# Minibinder variants against a bacterial N-acetyl-gamma-glutamyl-phosphate reductase

Target sequence: MTALFIDGGAGTTGLEIRERLANRPEFSIITLSEEDRKDRKAREEALNQADIVILCLPDDAAKEAVSMVKNPKTRIVDASTAHRTAKDWVYGLPELTKGQKERIQSARFVANPGCYPSGFLSLVRPLTETALISDQQLLTVHAVSGYSGGGRKMIEAYESGTKPSAFKGYGLSLKHKHIPEMQHHAGLTMPPIFSPAVSPCYRGMLVHVPLSAGLFSQKVTLEDIHHILAAHHQDSATIRVKPLSESQDMTQIEIEHCANSDRMELFVFGNESTGQILLVAALDNLGKGAAGAAVQNINLMSGCPETRGLRL

Starting binder sequence: SSSLTAEDYLILIEFMRRFKEINGDSERAERMFAEFYRVLKEMRNAGKSLDEMRRELEEILRRR

Predicted complex (target, then binder):
Amino acid sequence: MTALFIDGGAGTTGLEIRERLANRPEFSIITLSEEDRKDRKAREEALNQADIVILCLPDDAAKEAVSMVKNPKTRIVDASTAHRTAKDWVYGLPELTKGQKERIQSARFVANPGCYPSGFLSLVRPLTETALISDQQLLTVHAVSGYSGGGRKMIEAYESGTKPSAFKGYGLSLKHKHIPEMQHHAGLTMPPIFSPAVSPCYRGMLVHVPLSAGLFSQKVTLEDIHHILAAHHQDSATIRVKPLSESQDMTQIEIEHCANSDRMELFVFGNESTGQILLVAALDNLGKGAAGAAVQNINLMSGCPETRGLRL
Amino acid sequence: SSSLTAEDYLILIEFMRRFKEINGDSERAERMFAEFYRVLKEMRNAGKSLDEMRRELEEILRRR
């Protein structure tokens, strides 16, 4: 039986993780009283009793919580952005590259991936690690998320009695906190230009990566790209690449395509007469993009079946 | 021209991962992708086996 402690479980991601783990007999969840959750000493004791700590805190609080872990046997999954490019932390995207699942299984410290990066990296890392795309390229990515991605405050704003925004572009300074992990784990020397947006749906996500013929040092077909993605993800329990024969007739994808699941679906579209290519990832920002990924990582770290408790 | 099979792409991916792990040089990696891709297409057109393809790519990788 593995003892878990969820620190900061009152946020959207933390509540979803707690719900998914509540009925797992292989886990016992350490619970603090309402007053003890605010007591540094009680929190420190819980952090050091746990076999696996799950941090659902803002970045600075996550760093502080890590510093309070003195027990060398305690392992950590951090849902914040604080450790996603840190040297001693394993990035918690099992599908990132060959051997990543094994690294997560044996890791003491795992950084749960961001929702937009999960889509971006699933599309792009296979292409950069094979050098189909140079790591020197300036890539662009635009995406849309359901409003639950903004956390409690954004949810309340959208669900109030006022008229919500139909579509909100944000991150206009090009300094979104997900850019560093996109760059780092794709192996890119330049940060991608990232243009995220919020849709008035609760959960869902599309990540779009447009590519032009000028990005490639040689002629590349849609079939080449598709086969490399499909081969990379062939053994994935959660990620599927839609066959070109099926996607070629699609004219649209809804933001909710993978909503309420822990799966991700990848698409390759193109216009070969212009050499233009559009890669798309569809996922649930709270599922595979957050809590589903956390459960997948906890399963791997605790020796459970990878997909136990996932919605596939 | 013959299209590569799914198994041929698996070989291409395996060898590119190995090359990049050893070298890490993006320009050399791009040239190596082009060479492995060309060789695999030539061997597929010639009806070579997967084992023959692996042996040929091993030799190319050894030369760098």

All structures described here, and every gain, loss or lack of change in binding, were computed rather than measured.

## 1. Positions 6 and 38

The starting binder was mutated from A to V at position 6 in helix 1 and R to N at position 38 in helix 2. Neither original residue had a steady contact with the target. With both mutations introduced, predicted binding improved, and this variant became the running best.

V6 packed against target H227, A230 and A231, while N38 only grazed target Q218. The binder also gained hydrogen bonds from its L4 backbone to target H227 and from K20 to the backbone of target E129. Valine probably covered the target helix better than the smaller alanine, though neither mutation was tested alone.

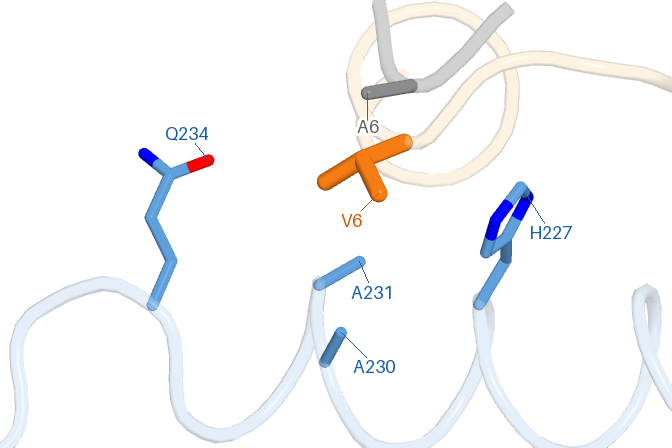
A to V at position 6, with the old side chain gray, the new one orange, and target H227, A230, A231 and Q234 blue. Each close-up shows one of several predicted models, with close polar atoms joined by dashes; some don't hold up in repeat predictions, and the text doesn't count them.

## 2. Positions 13 and 37

This variant combined I to G at position 13 in helix 1 with Y to F at position 37 in helix 2. I13 had rested on target T130 and A231, and Y37 on target Q218, V220 and D224, hydrogen bonding to the last. The binder ended up binding far worse in the prediction.

No reliable bound structure emerged, and the pair was dropped. Glycine likely both emptied a hydrophobic contact and loosened the helix.

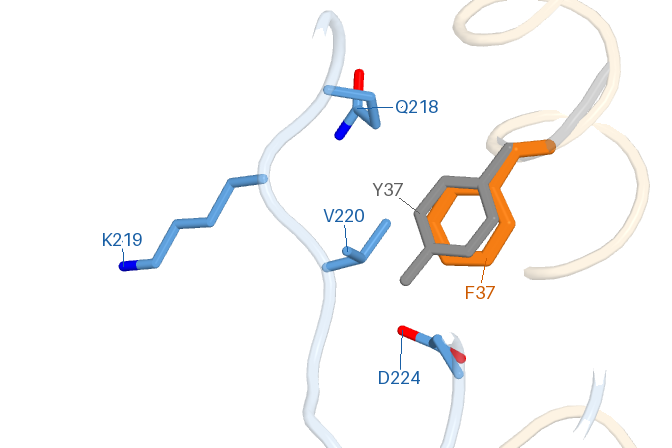
Y to F at position 37, overlaid on the earlier pose, near target Q218, V220 and D224.

## 3. Positions 17 and 29

The mutations were R to Y at position 17 in helix 1 and A to Y at position 29 in helix 2. R17 had lain against target K98 and formed a salt bridge with target E129, while A29 had just brushed target A131. The computed effect on binding was strongly unfavorable, so the running best stood.

The binder's placement became uncertain. Tyrosine could not supply arginine's charge, and a ring at position 29 may have crowded the interface.

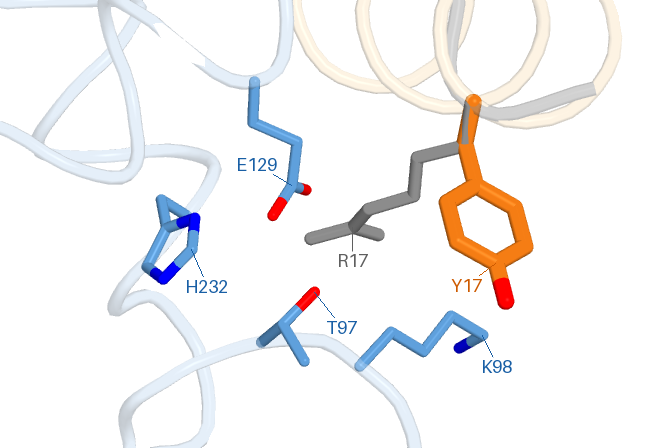
R to Y at position 17, overlaid on the earlier pose, near target K98, E129 and H232.

## 4. Positions 9 and 20

Helix 1 received Y to R at position 9 and K to Y at position 20. Y9 had covered target D224, H227 and I228, hydrogen bonding to D224, and K20 had hydrogen bonded to the backbone of target T128 and E129. In this variant, the modelled interaction was greatly weakened, and neither mutation was kept.

New contacts could not be assigned. Losing either the aromatic packing or lysine's bonds to the target backbone could have been responsible.

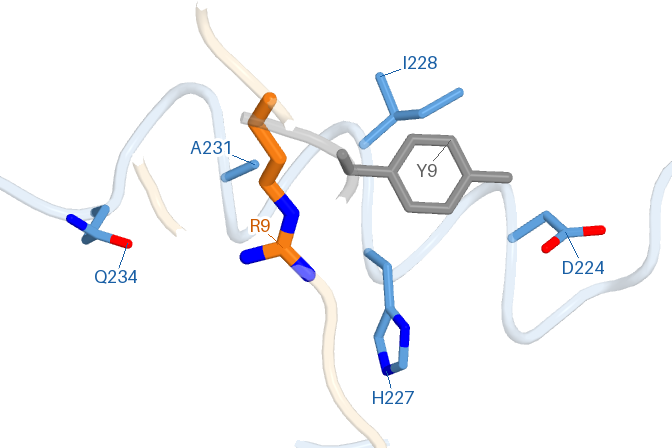
Y to R at position 9, overlaid on the earlier pose, near target D224, H227 and I228.

## 5. Positions 20 and 38

K to M at position 20 was paired with N to E at position 38. K20 had held the backbone of target T128 and E129, whereas N38 had scarcely reached target Q218. The predicted interface was plausibly far less stable, and the variant was discarded.

It had no dependable binding position. Methionine approaches lysine's length but lacks its charged hydrogen bond donor, a possible cause, although the added glutamate may also have mattered.

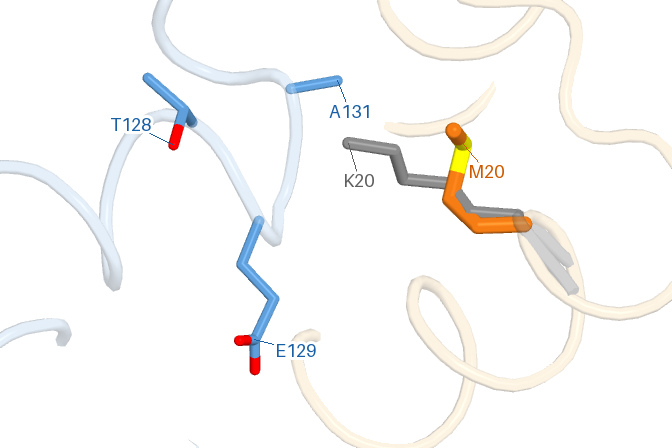
K to M at position 20, overlaid on the earlier pose, near target T128, E129 and A131.

## 6. Positions 3 and 17

Next came S to T at position 3, in the binder's N-terminal loop, and R to E at position 17. S3 had hydrogen bonded to target E223, and R17 had paired with target E129. Where these mutations were made, predicted affinity fell sharply, leaving the running best unchanged.

The complex could not be modelled with confidence. The charge reversal probably replaced attraction to target E129 with repulsion.

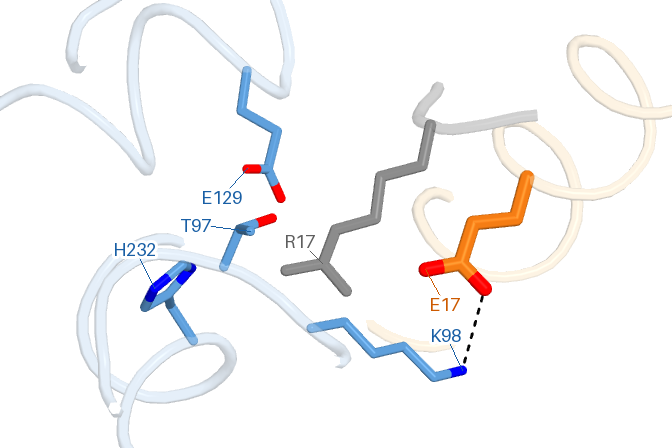
R to E at position 17, near target K98, E129 and H232.

## 7. Positions 28 and 37

Helix 2 received R to K at position 28 and Y to F at position 37. R28 had no lasting target contact, while Y37 had lain on target Q218, V220 and D224, its hydroxyl bonded to the aspartate. Once these were introduced, computed binding improved, giving a new running best.

K28 also lacked a steady contact, and F37 kept the packing without the hydrogen bond. The contacts did not explain the gain, but the hydroxyl appeared dispensable, pointing to glycine as the problem in variant 2.

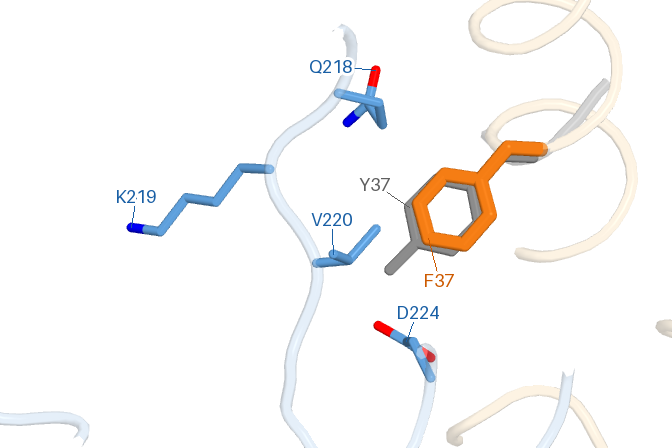
Y to F at position 37, near target Q218, V220 and D224.

## 8. Positions 17 and 26

This variant carried R to G at position 17 and, in helix 2, S to D at position 26. R17 had engaged target K98 and E129, and S26 had hydrogen bonded to target D135. The resulting binder was predicted to bind much worse and was set aside.

No trustworthy pose was found. Glycine removed the arginine side chain, and aspartate may have repelled target D135, but the effects could not be separated.

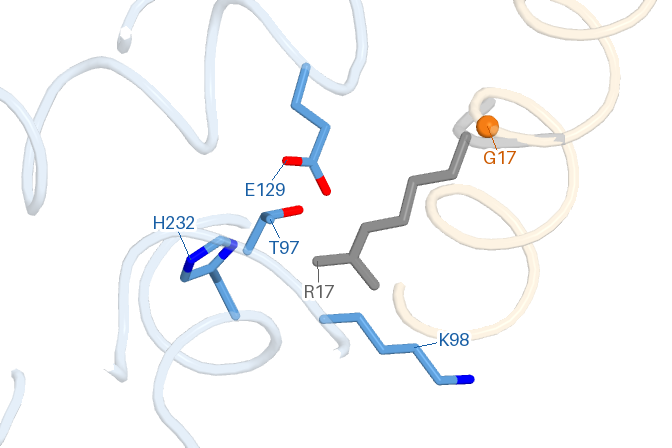
R to G at position 17, near target K98, E129 and H232.

## 9. Positions 20 and 37

K to Q at position 20 accompanied F to N at position 37. K20 had bonded to the backbone of target T128 and E129, and F37 had covered target Q218, V220 and D224. The predicted effect on binding was very unfavorable, and both mutations were dropped.

The binding geometry was unresolved. Neutral glutamine may have held the backbone less well, and small, polar asparagine was probably a poor substitute for a ring against target V220.

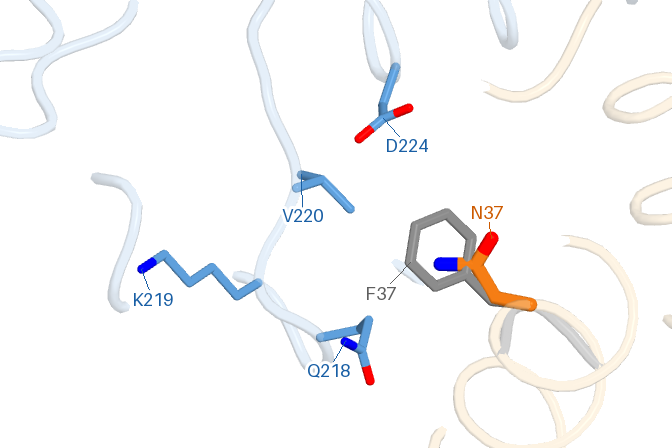
F to N at position 37, overlaid on the earlier pose, near target Q218, V220 and D224.

## 10. Position 9

The only mutation was Y to F at position 9. Y9 had packed against target D224, H227 and I228, with a hydrogen bond to D224. In this variant, the modelled interaction was greatly strengthened, and it became the running best.

F9 kept those packing partners without the hydrogen bond. Binder A34 now packed against target Q218, and binder N38 hydrogen bonded to it. A partly buried hydroxyl must shed water, and its bond to the aspartate may not have repaid that cost. Removing it may also have let the binder settle more closely.

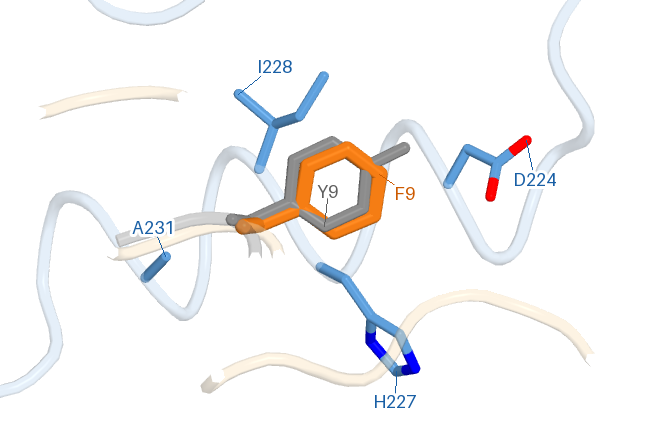
Y to F at position 9, near target D224, H227, I228 and A231.

## 11. Positions 30 and 34

Helix 2 was mutated from E to Q at position 30 and A to G at position 34. E30 had touched target S134 and S217, hydrogen bonding to S134, and A34 had rested on target Q218. The predicted interface was plausibly more stable, and both mutations joined the running best.

Q30 stayed against both serines without the hydrogen bond, and G34 only skimmed target Q218. No added contact explained the gain, though removing a negative charge near target D135 may have helped.

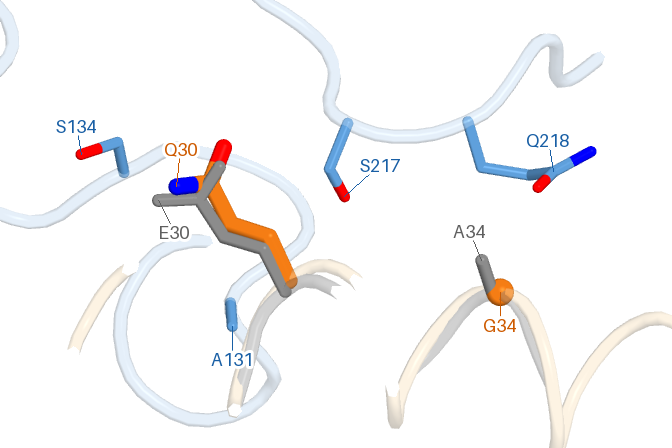
E to Q at position 30 and A to G at position 34, near target S134, S217 and Q218.

## 12. Positions 3 and 39

S to T at position 3 was combined with V to T at position 39 in helix 2. S3 had hydrogen bonded to target E223, and V39 had no steady target partner. With these mutations, predicted affinity was roughly preserved, and the running best stayed as it was.

T3 packed against target E223 instead of hydrogen bonding, and T39 made no lasting target contact. This tolerance suggested that the charge reversal had caused the loss in variant 6.

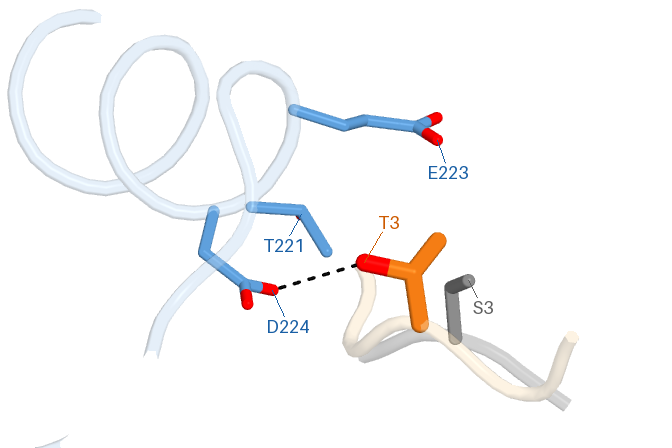
S to T at position 3, near target T221, E223 and D224.

## 13. Positions 20 and 38

The mutations were K to I at position 20 and N to F at position 38. K20 had bonded to the backbone of target T128 and E129, and N38 had lightly touched target Q218. When both were introduced, predicted binding weakened, and neither was kept.

I20 leaned on target T130, F38 found no steady partner, and binder F33 lost contact with target I228. The new hydrophobic contact apparently did not make up for lysine's hydrogen bonds, although F38 may have contributed.

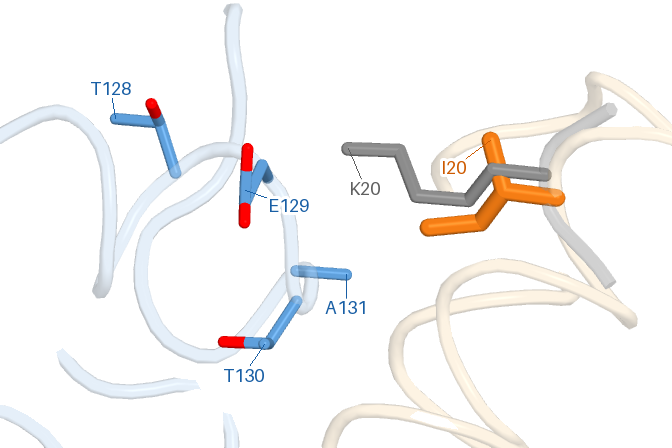
K to I at position 20, near target T128, E129 and T130.

## 14. Positions 13 and 15

Helix 1 received I to A at position 13 and F to A at position 15. I13 had sat against target T130 and A231, while F15 had no consistent target contact. The binder ended up with far worse predicted binding, and the running best was retained.

No convincing complex emerged. As in variant 2, shrinking I13 probably left a gap, and losing F15 may have disturbed the binder's own fold.

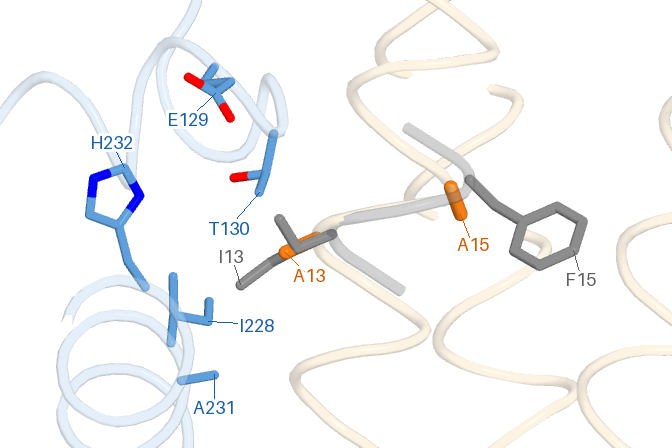
I to A at position 13 and F to A at position 15, overlaid on the earlier pose, near target T130, I228 and A231.

## The overall best design

Variant 11 was the overall best, also carrying the mutations from variants 1, 7 and 10, and was predicted to bind far better than the starting binder.

Final sequence: SSSLTVEDFLILIEFMRRFKEINGDSEKAQRMFGEFFNVLKEMRNAGKSLDEMRRELEEILRRR

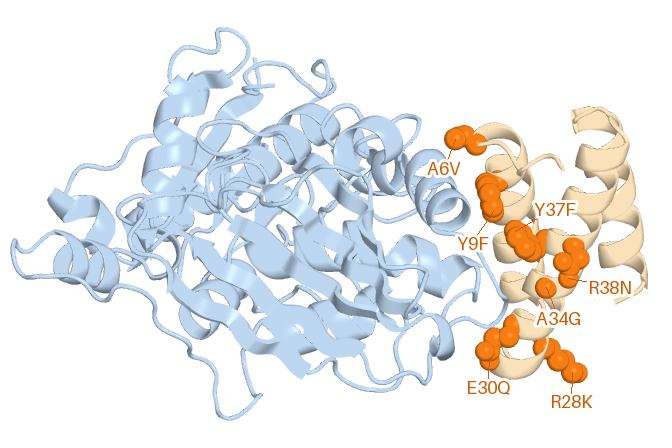
The final complex, with the target pale blue, the binder pale orange, and side chains that differ from the start as orange spheres.

## What the predictions favored

The predictions favored hydrophobic side chains along the target helix spanning D224 to A231: valine at binder position 6, phenylalanine at 9, 33 and 37, and isoleucine at 13. Phenylalanine clearly outperformed tyrosine at position 9 and sufficed at 37. Binder L10 and M16 added packing but, like F33, were never varied.

Around this core, they favored binder K20 for the target backbone, S26 for target S134 and D135, and possibly a neutral residue at 30. They also favored keeping binder R17, although in the final model it packed against target K98 without the earlier salt bridge.

The changes to avoid, all inferred from paired mutations, were shrinking binder I13, replacing R17 or K20, and trading the rings at positions 9 and 37 for charged or small polar side chains.